The starting design is an antibody Fv that lies across the helices of a four-helix bundle protein from a Planctomycetota bacterium.

Target sequence: MRCEHLVVWQRAVELVTRVYRDVEVARGESDLVRQMRSAAVSIASNIAEGCQREGDAEFAHFLSIACGSCAEVECQLRLGKRIGALRGRTLPDIIVLSQEVGWMLRALGRRVRSGNSR

Starting design: VH: EVQLVESGGGLVQPGRSLRLSCAASGFTLSNYYMHWVRQAPGKGLEWVSGINMDGEFTGYADSVKGRFTISRDNAKNSLYLQMNSLRAEDTALYYCAKIGDPGSYYLNTFAVWGQGTMVTVSS VL: DIQMTQSPSSVSASVGDRVTITCRATQGVSIFLAWYQQKPGKAPKLLIYAADSLASGVPSRFSGSGSGTDFTLTISSLQPEDFATYYCQQRFMIPLTFGGGTKVEIK

Computed backbone of the complex, before any changes:
Amino acid sequence: MRCEHLVVWQRAVELVTRVYRDVEVARGESDLVRQMRSAAVSIASNIAEGCQREGDAEFAHFLSIACGSCAEVECQLRLGKRIGALRGRTLPDIIVLSQEVGWMLRALGRRVRSGNSR
Amino acid sequence: EVQLVESGGGLVQPGRSLRLSCAASGFTLSNYYMHWVRQAPGKGLEWVSGINMDGEFTGYADSVKGRFTISRDNAKNSLYLQMNSLRAEDTALYYCAKIGDPGSYYLNTFAVWGQGTMVTVSS
Amino acid sequence: DIQMTQSPSSVSASVGDRVTITCRATQGVSIFLAWYQQKPGKAPKLLIYAADSLASGVPSRFSGSGSGTDFTLTISSLQPEDFATYYCQQRFMIPLTFGGGTKVEIK
């Protein structure tokens, strides 16, 4: 399965892109943004890894890891906004995009674990 | 006001080429994946092609692969479809479509469409 | 590629009737299915996303259900403005294939 054909992967890449491009970082907060960017990349990379695996159990495993990375990014965006470490005109939209990606990963993970027949 | 306006359609002979344009207004094109969808007269909808925000990833329906090329010029807020080696079965109304905004939870569905530009391929 | 089969291809109905349209995928698409309404000479309009969720401004007489391979759009009490063609579309993976459409006509 080619991961670039999956809509969830495309949305994860959009999230990564916006985290890098559109999130402004307050002076002295470089560690937060570095950790957040690493977690964001991990979302897309784990979806891609799962797509390379031969079984549904392995795919579901990597989707679970991607889901955890997505939760980490959401948390960092929300906390960073609250404490003033992160800024940007579209930061609220990026937070919602992280929630959308998380929702897609959970929905897909449940489906893969239960099989595709229904 | 968010708006998509297609242009460049027309009557053309088989084997020839056309370039369609889609002008976007009311939003920043570089923030969105963009798509072309076509509809032959009296027929259903067919997804043709999609392109990501910076043009790094493109996708095509099997029926047009190798003949059509999607592209974008984010500075001009415009989307394009280069259609080569046109065939009678490419005759259709061509729409450009924008996915929903972040926060809408439309899950990458086609929320905004243009009115379309007609391409007729006949001898 | 994932093929989408809609049935019926058309239905004749009266105002107030319950209309049910089905859509079947050749591979599981989870809940990543959308429904569109299209009236003659107009661009399609999004009705349902994520298989069962109404888009903004869509009346509650529209409902969607299903997951995986089998999906249903229901109009609980058909209104005059609902005579149109309806399309399903899978959004799990590209190509983002549409069903063949279902035309709902006045009986």
């Amino acid at each position: 399965m080619r991961c670039e054909h999956l809509v969830v992967w495309q949305r994860a890449v959009e999230l990564v892109t916006r985290v890098y491009r559109d999130v402004e970082v307050a002076r002295g907060e470089s560690d937060l943004v570095r950790q957040m960017r690493s977690a964001a990349v991990s979302i897309a990379s784990n979806i891609a890894e799962g797509c390379q695996r031969e079984g549904d159990a392995e795919f579901a495993h990597f989707l679970s890891i991607a889901c955890g990375s997505c939760a980490e990014v959401e948390c960092q965006l929300r906390l960073g906004k609250r404490i003033g470490a992160l800024r940007g005109r579209t930061l609220p939209d990026i937070i919602v995009l992280s929630q959308e990606v998380g929702w897609m990963l959970r929905a897909l993970g449940r489906r893969v674990r239960s099989g595709n027949s229904r | 006001e968010v708006q998509l306006v297609e242009s460049g359609g027309g009557l053309v002979q088989p084997g020839r080429s056309l370039r369609l344009s889609c002008a976007a207004s009311g939003f920043t094109l570089s923030n969105y994946y963009m798509h072309w969808v076509r509809q032959a007269p009296g027929k259903g909808l067919e997804w043709v092609s999609g392109i990501n925000m910076d043009g790094e990833f493109t996708g095509y329906a099997d029926s047009v692969k190798g003949r059509f090329t999607i592209s974008r010029d984010n500075a001009k807020n415009s989307l394009y479809l280069q259609m080569n080696s046109l065939r009678a079965e490419d005759t259709a109304l061509y729409y450009c479509a924008k996915i929903g905004d972040p926060g809408s939870y439309y899950l990458n569905t086609f929320a905004v469409w243009g009115q379309g530009t007609m391409v007729t391929v006949s001898s | 590629d994932i093929q989408m089969t809609q049935s019926p291809s058309s239905v004749s109905a009266s105002v107030g009737d319950r209309v049910t349209i089905t859509c079947r995928a050749t591979q599981g698409v989870s809940i990543f299915l959308a429904w569109y309404q299209q009236k003659p000479g107009k661009a399609p309009k999004l009705l349902i996303y994520a298989a069962d969720s109404l888009a903004s401004g869509v009346p509650s007489r529209f409902s969607g259900s299903g997951s995986g391979t089998d999906f249903t759009l229901t109009i609980s009490s058909l209104q005059p403005e609902d005579f149109a063609t309806y399309y399903c579309q899978q959004r799990f993976m590209i190509p983002l294939t549409f069903g063949g459409g279902t035309k709902v006509e006045i009986k």

Residues are numbered sequentially along each chain, without an antibody numbering scheme. Binder residues are labelled heavy-chain or light-chain, and all others belong to the target. Every structure and binding change described here is computed by a model, and none is measured.

Light-chain Phe92, Met93 and Ile94 run alongside the target's His5, Leu6 and Val7, joined to them by backbone hydrogen bonds. Light-chain Ser30, Ile31, Phe32 and Ala50 cover a helical face spanning Trp103 to Arg111. Heavy-chain Asn31, Tyr33 and Met53 meet the polar stretch from Gln10 to Arg21, while heavy-chain Tyr105 and Leu107 reach Val96 and Glu100.

## Step 1: light-chain 30 and 32

The light-chain replacements S30Q/F32W give a large predicted loss. Light-chain Ser30 rests against Arg111 and light-chain Phe32 against Met104, but the variant cannot be placed reliably. Two larger side chains may crowd this helix, though their effects cannot be separated. The starting design remains the best design so far.

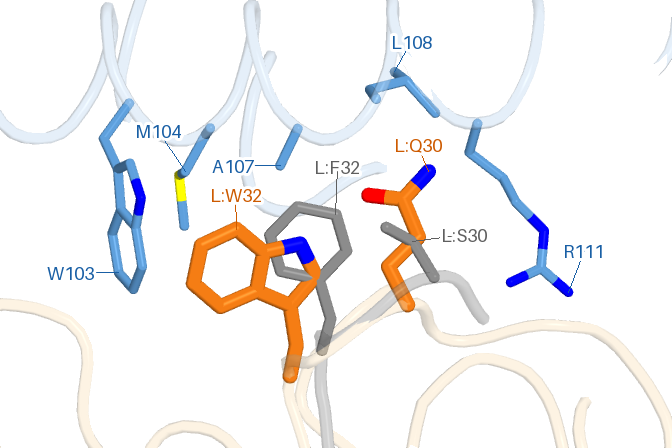
Light-chain S30Q/F32W near Trp103, Met104 and Arg111, with old side chains gray, new ones orange and target residues blue. The close-ups each come from a single predicted structure, whose polar contacts are dashed; the discussion ignores those that don't recur across predictions.

## Step 2: heavy-chain 105 and light-chain 30

With heavy-chain Y105Q and light-chain S30E, predicted affinity is lower. Glutamate might seem a natural partner for Arg111, but the pose is too uncertain to show a salt bridge. Losing the aromatic ring that meets Val96 could also be responsible. Neither replacement is kept.

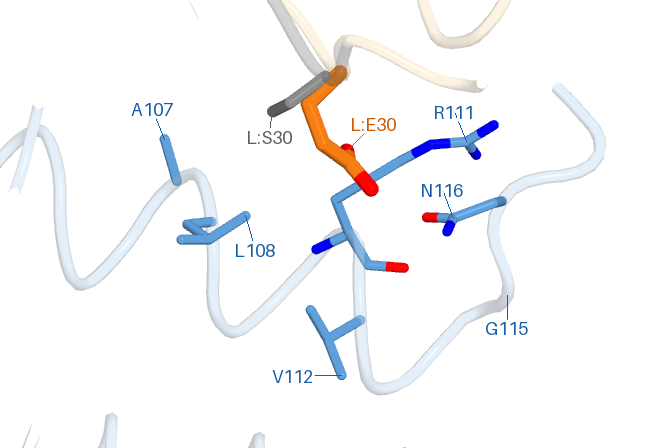
Light-chain S30E, laid onto the earlier design's pose, near Ala107, Leu108 and Arg111.

## Step 3: heavy-chain 56

Heavy-chain E56V is predicted to be helpful and becomes part of the best design so far. Neither side chain holds a steady target contact, so direct contacts do not explain the gain. Elsewhere, light-chain Ser30 acquires a hydrogen bond to the backbone of Ala107.

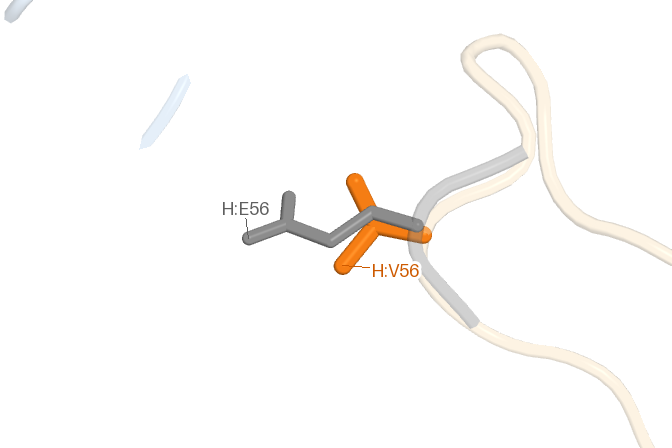
Heavy-chain E56V, with the old binder laid onto the new pose and no target residue close enough to draw.

## Step 4: light-chain 32

Light-chain F32M makes the design much less likely to bind, by the model. Phenylalanine lies against Trp103 and Met104, whereas methionine leaves the pose unresolved. Both are hydrophobic, which suggests that this patch needs the shape of a flat, rigid ring. Phenylalanine stays.

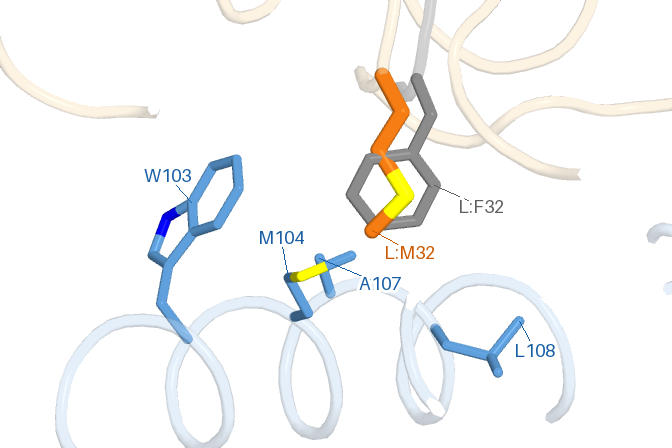
Light-chain F32M beside Trp103, Met104, Ala107 and Leu108.

## Step 5: heavy-chain 57 and 103, light-chain 30

Heavy-chain F57M/G103Y together with light-chain S30L is predicted to be harmful. The set removes a ring from Trp9 and Val13, adds bulk at a glycine with no steady contact, and gives up the serine hydroxyl beside Ala107. Without a dependable pose, any of these could be the cause. All are dropped.

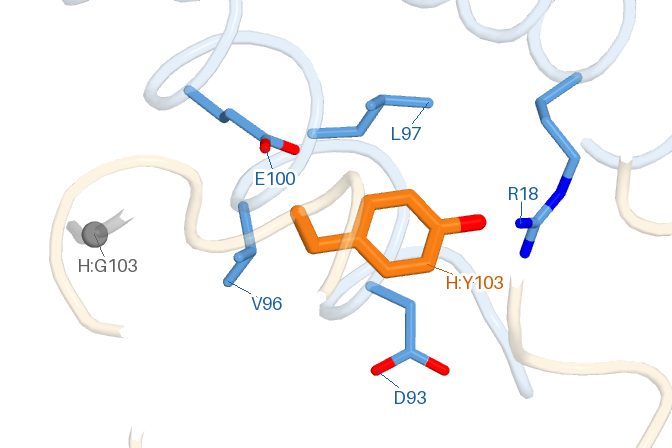
Heavy-chain G103Y, laid onto the earlier design's pose, near Arg18, Asp93, Val96 and Glu100.

## Step 6: light-chain 50

Light-chain A50Y leaves predicted affinity about the same. Tyrosine touches Trp103 just as alanine does, and the hydrogen bond from light-chain Ser30 to Ala107 disappears. There seems to be room for a ring here but no net reward, and alanine is retained.

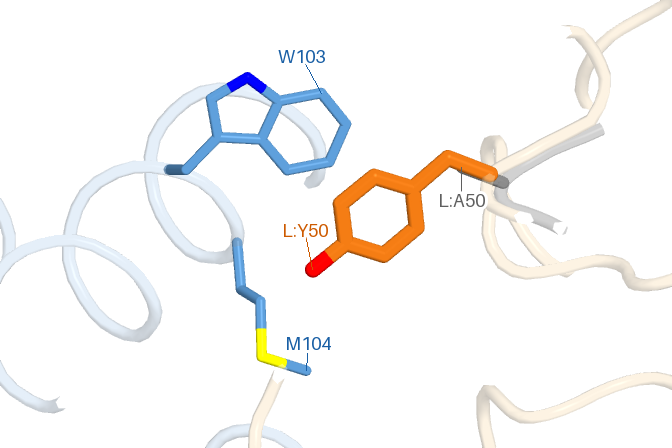
Light-chain A50Y next to Trp103 and Met104.

## Step 7: light-chain 93

For light-chain M93L, the result is a large predicted loss. Methionine fits against His5 and Leu6, between the binder residues that form backbone hydrogen bonds with the target. With leucine, the model finds no convincing arrangement. A branched side chain may fit poorly where a slender, flexible one can settle, and methionine stays.

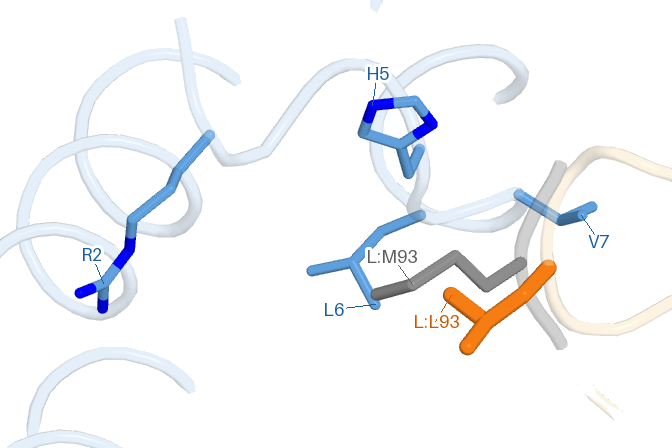
Light-chain M93L beside Arg2, His5, Leu6 and Val7.

## Step 8: heavy-chain 53 and 107, light-chain 92

The design carrying heavy-chain M53D/L107W and light-chain F92W is predicted to bind far more weakly. The original residues contact Glu14, Glu100 and the Leu6/Leu108 pair, respectively, and the variant has no trustworthy pose. Either tryptophan might be too bulky, or the short aspartate might hold its charge too near Glu14. The set is discarded.

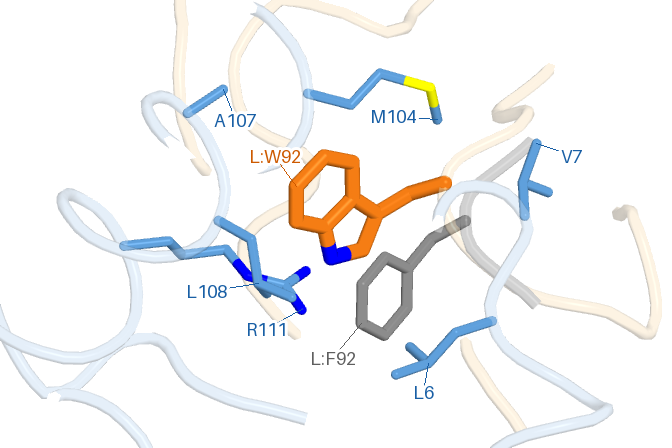
Light-chain F92W among Leu6, Val7, Met104 and Leu108.

## Step 9: heavy-chain 33

Heavy-chain Y33H is predicted to be harmless, with no clear benefit. Histidine preserves tyrosine's contact with Arg11 and adds a hydrogen bond to Glu14, while heavy-chain Tyr105 picks up Trp103. An added hydrogen bond can bring little when the polar groups must give up water to form it. Tyrosine remains for the next step.

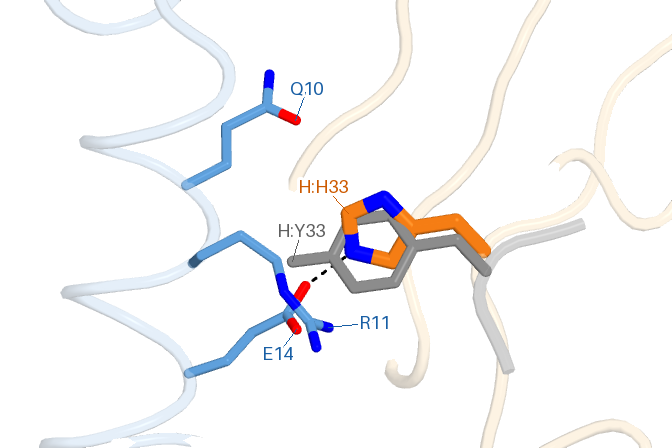
Heavy-chain Y33H near Gln10, Arg11 and Glu14.

## Step 10: heavy-chain 53

Heavy-chain M53E brings a predicted gain and is carried forward. Glutamate lies against Glu14 as methionine did, but also forms a salt bridge with Arg11. That bridge apparently outweighs both the nearby negative charge of Glu14 and the loss of light-chain Ser30's hydrogen bond to Ala107. The aspartate of step 8 has less reach, but its accompanying replacements prevent a fair comparison.

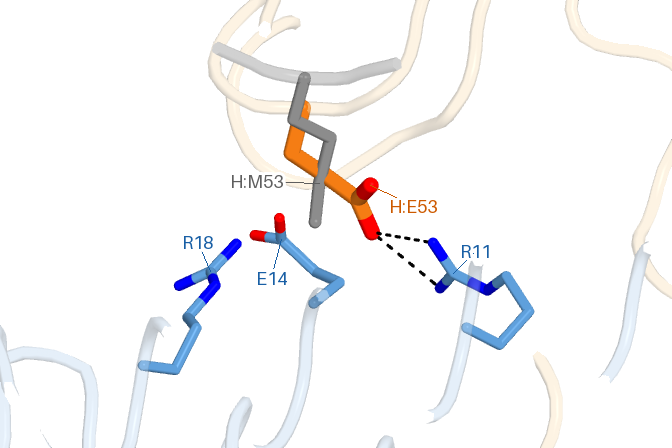
Heavy-chain M53E among Arg11, Glu14 and Arg18.

## Step 11: heavy-chain 33, 52 and 54

After heavy-chain Y33W/N52T/D54S, predicted affinity is higher, and all three join the best design so far. Tryptophan trades tyrosine's hydrogen bond to Gln10 for contact with Val7 and Arg11. Threonine preserves asparagine's hydrogen bond to Glu14.

Serine gives up aspartate's salt bridge with Arg21, but removes a negative charge beside Glu14 and hydrogen-bonds to it through both backbone and side chain. Offering this carboxylate neutral donors is a plausible benefit, although the credit belongs to the group.

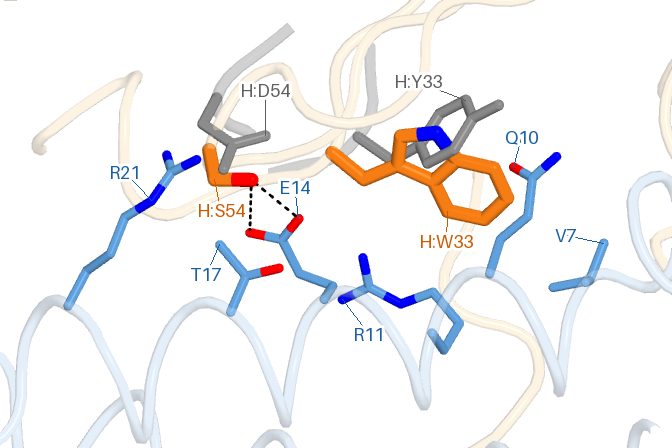
Heavy-chain Y33W/D54S near Val7, Gln10, Arg11, Glu14 and Arg21.

## Step 12: heavy-chain 56, 101 and 107

Heavy-chain V56L/D101F/L107P produces no clear predicted change. Leucine, like valine, only grazes Val13, Glu14 and Thr17. Phenylalanine removes a like charge beside Glu100 and reaches Val7, while proline loses leucine's faint contact with Glu100. Heavy-chain Tyr105 also meets the target's Arg106. These effects may be small or may cancel, and the set is not kept.

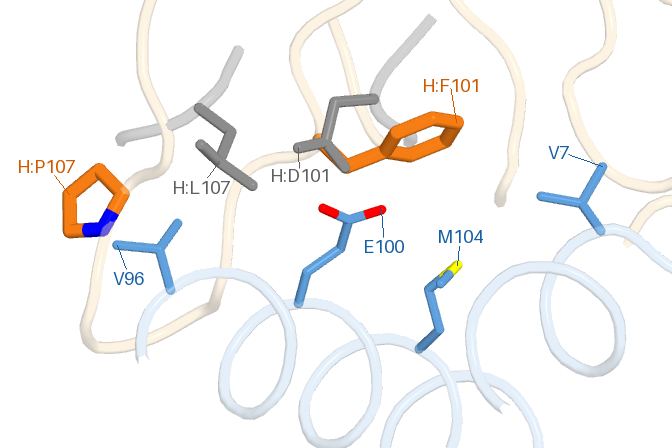
Heavy-chain D101F/L107P near Val7, Val96, Glu100 and Met104.

## Step 13: heavy-chain 106

With heavy-chain Y106L, the design is about as likely to bind, by the model. Tyrosine only brushes Gln99, so little seems lost when leucine makes no lasting contact. New backbone hydrogen bonds from light-chain Val29 and Ser30 to Arg118 bring no evident net benefit. Tyrosine stays.

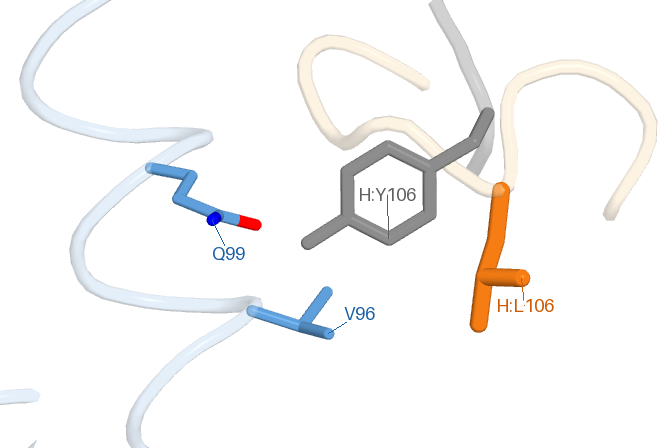
Heavy-chain Y106L near Val96 and Gln99.

## Step 14: heavy-chain 102 and light-chain 28

Combining heavy-chain P102G with light-chain G28W gives a design predicted to bind more tightly, and both are kept. The heavy chain loses only proline's glancing contact with Glu100 and Trp103. In the light chain, a position that had no steady contact now spreads a tryptophan across Leu108, Arg111, Val112 and the Asn116–Arg118 tail, with a hydrogen bond to the backbone of Asn116.

Light-chain Ile31 also gains Arg111, while light-chain Phe32 loses Ala107. The surface covered by tryptophan is the likelier explanation, but neither replacement is tested alone.

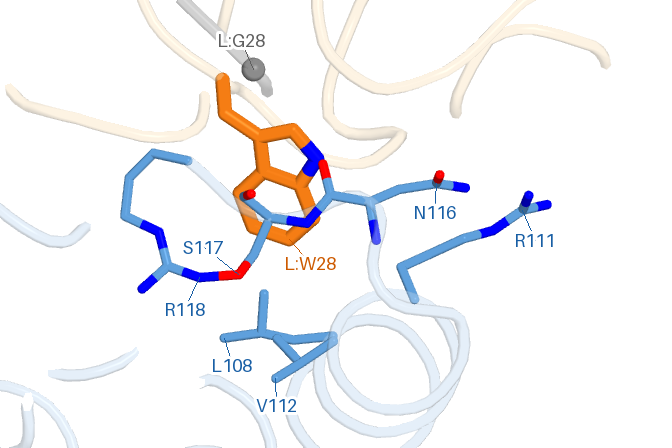
Light-chain G28W against Leu108, Arg111, Val112, Asn116, Ser117 and Arg118.

## Step 15: heavy-chain 33 and light-chain 28

Heavy-chain W33Y with light-chain W28G, which restores both starting residues, is predicted to be harmful. Tyrosine regains its hydrogen bond to Gln10 and keeps Arg11 but loses Val7. Glycine leaves the end of the target's helix and its tail uncovered. Light-chain Ile31 also loses Arg111, and light-chain Ile94 shifts from Val7 to His5. This supports the tryptophans as a pair without showing each one's share, and both stay.

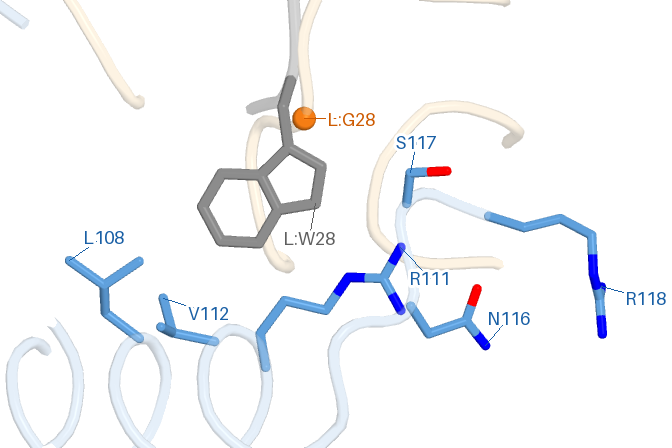
Light-chain W28G near Leu108, Arg111, Val112 and the Asn116–Arg118 tail.

## Step 16: heavy-chain 101 and 109, light-chain 91

Under heavy-chain D101A/T109Y and light-chain R91F, predicted affinity is essentially unchanged. Neither aspartate nor alanine holds a target contact in this comparison. Tyrosine just reaches Trp103, which threonine does not, and phenylalanine meets Val7 more fully than arginine. This modest extra contact seems to add little, and the replacements are left out.

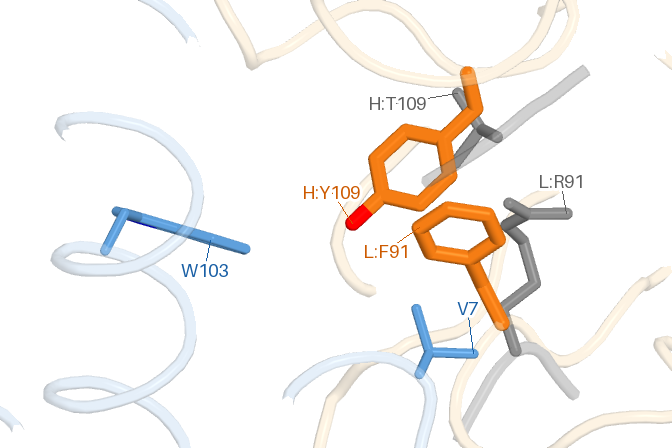
Light-chain R91F and heavy-chain T109Y near Val7 and Trp103.

## What this target wants from a binder

The best design overall is the one from step 14, carrying heavy-chain Y33W/N52T/M53E/D54S/E56V/P102G and light-chain G28W. Its interface is modelled with confidence, and its predicted affinity is much higher than that of the starting design.

Final design: VH: EVQLVESGGGLVQPGRSLRLSCAASGFTLSNYWMHWVRQAPGKGLEWVSGITESGVFTGYADSVKGRFTISRDNAKNSLYLQMNSLRAEDTALYYCAKIGDGGSYYLNTFAVWGQGTMVTVSS VL: DIQMTQSPSSVSASVGDRVTITCRATQWVSIFLAWYQQKPGKAPKLLIYAADSLASGVPSRFSGSGSGTDFTLTISSLQPEDFATYYCQQRFMIPLTFGGGTKVEIK

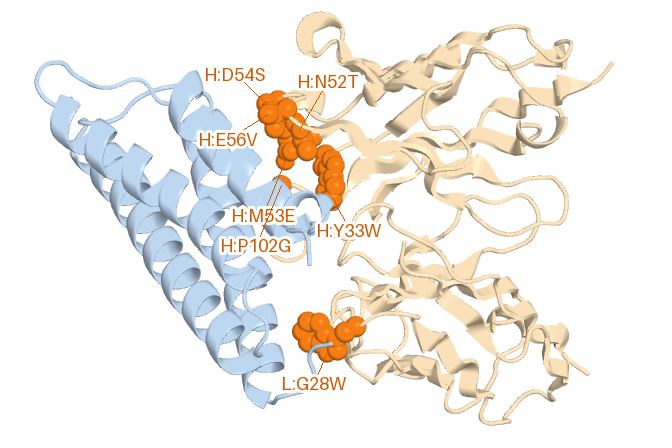
The whole final complex, with the target pale blue, the binder pale orange and side chains that differ from the start as orange spheres.

The predictions favor a closely fitted hydrophobic core on the light chain. Light-chain Phe32 supplies a ring for Trp103, Met104 and Leu108, and light-chain Met93 an unbranched side chain for His5 and Leu6. Light-chain Phe92 and Ile94 anchor the backbone pairing with Val7 and His5. Around this core, the favored design has broad aromatics: light-chain Trp28 over the helix end and tail, heavy-chain Trp33 over Val7 and Arg11, and heavy-chain Phe57 over Trp9, Gln10 and Val13.

On the charged face, the predictions favor glutamate at heavy-chain 53 to reach Arg11, small hydroxyl residues at heavy-chain 52 and 54 to meet Glu14, and a neutral residue over glutamate at heavy-chain 56.

They argue against even conservative swaps such as light-chain F32M and M93L. Enlarging light-chain Ser30 or Phe92 also looks risky, although those replacements appear only in combinations. Extra bulk at light-chain 50 or 91, or at heavy-chain 101 or 109, is tolerated in the variants tried but brings no clear predicted gain.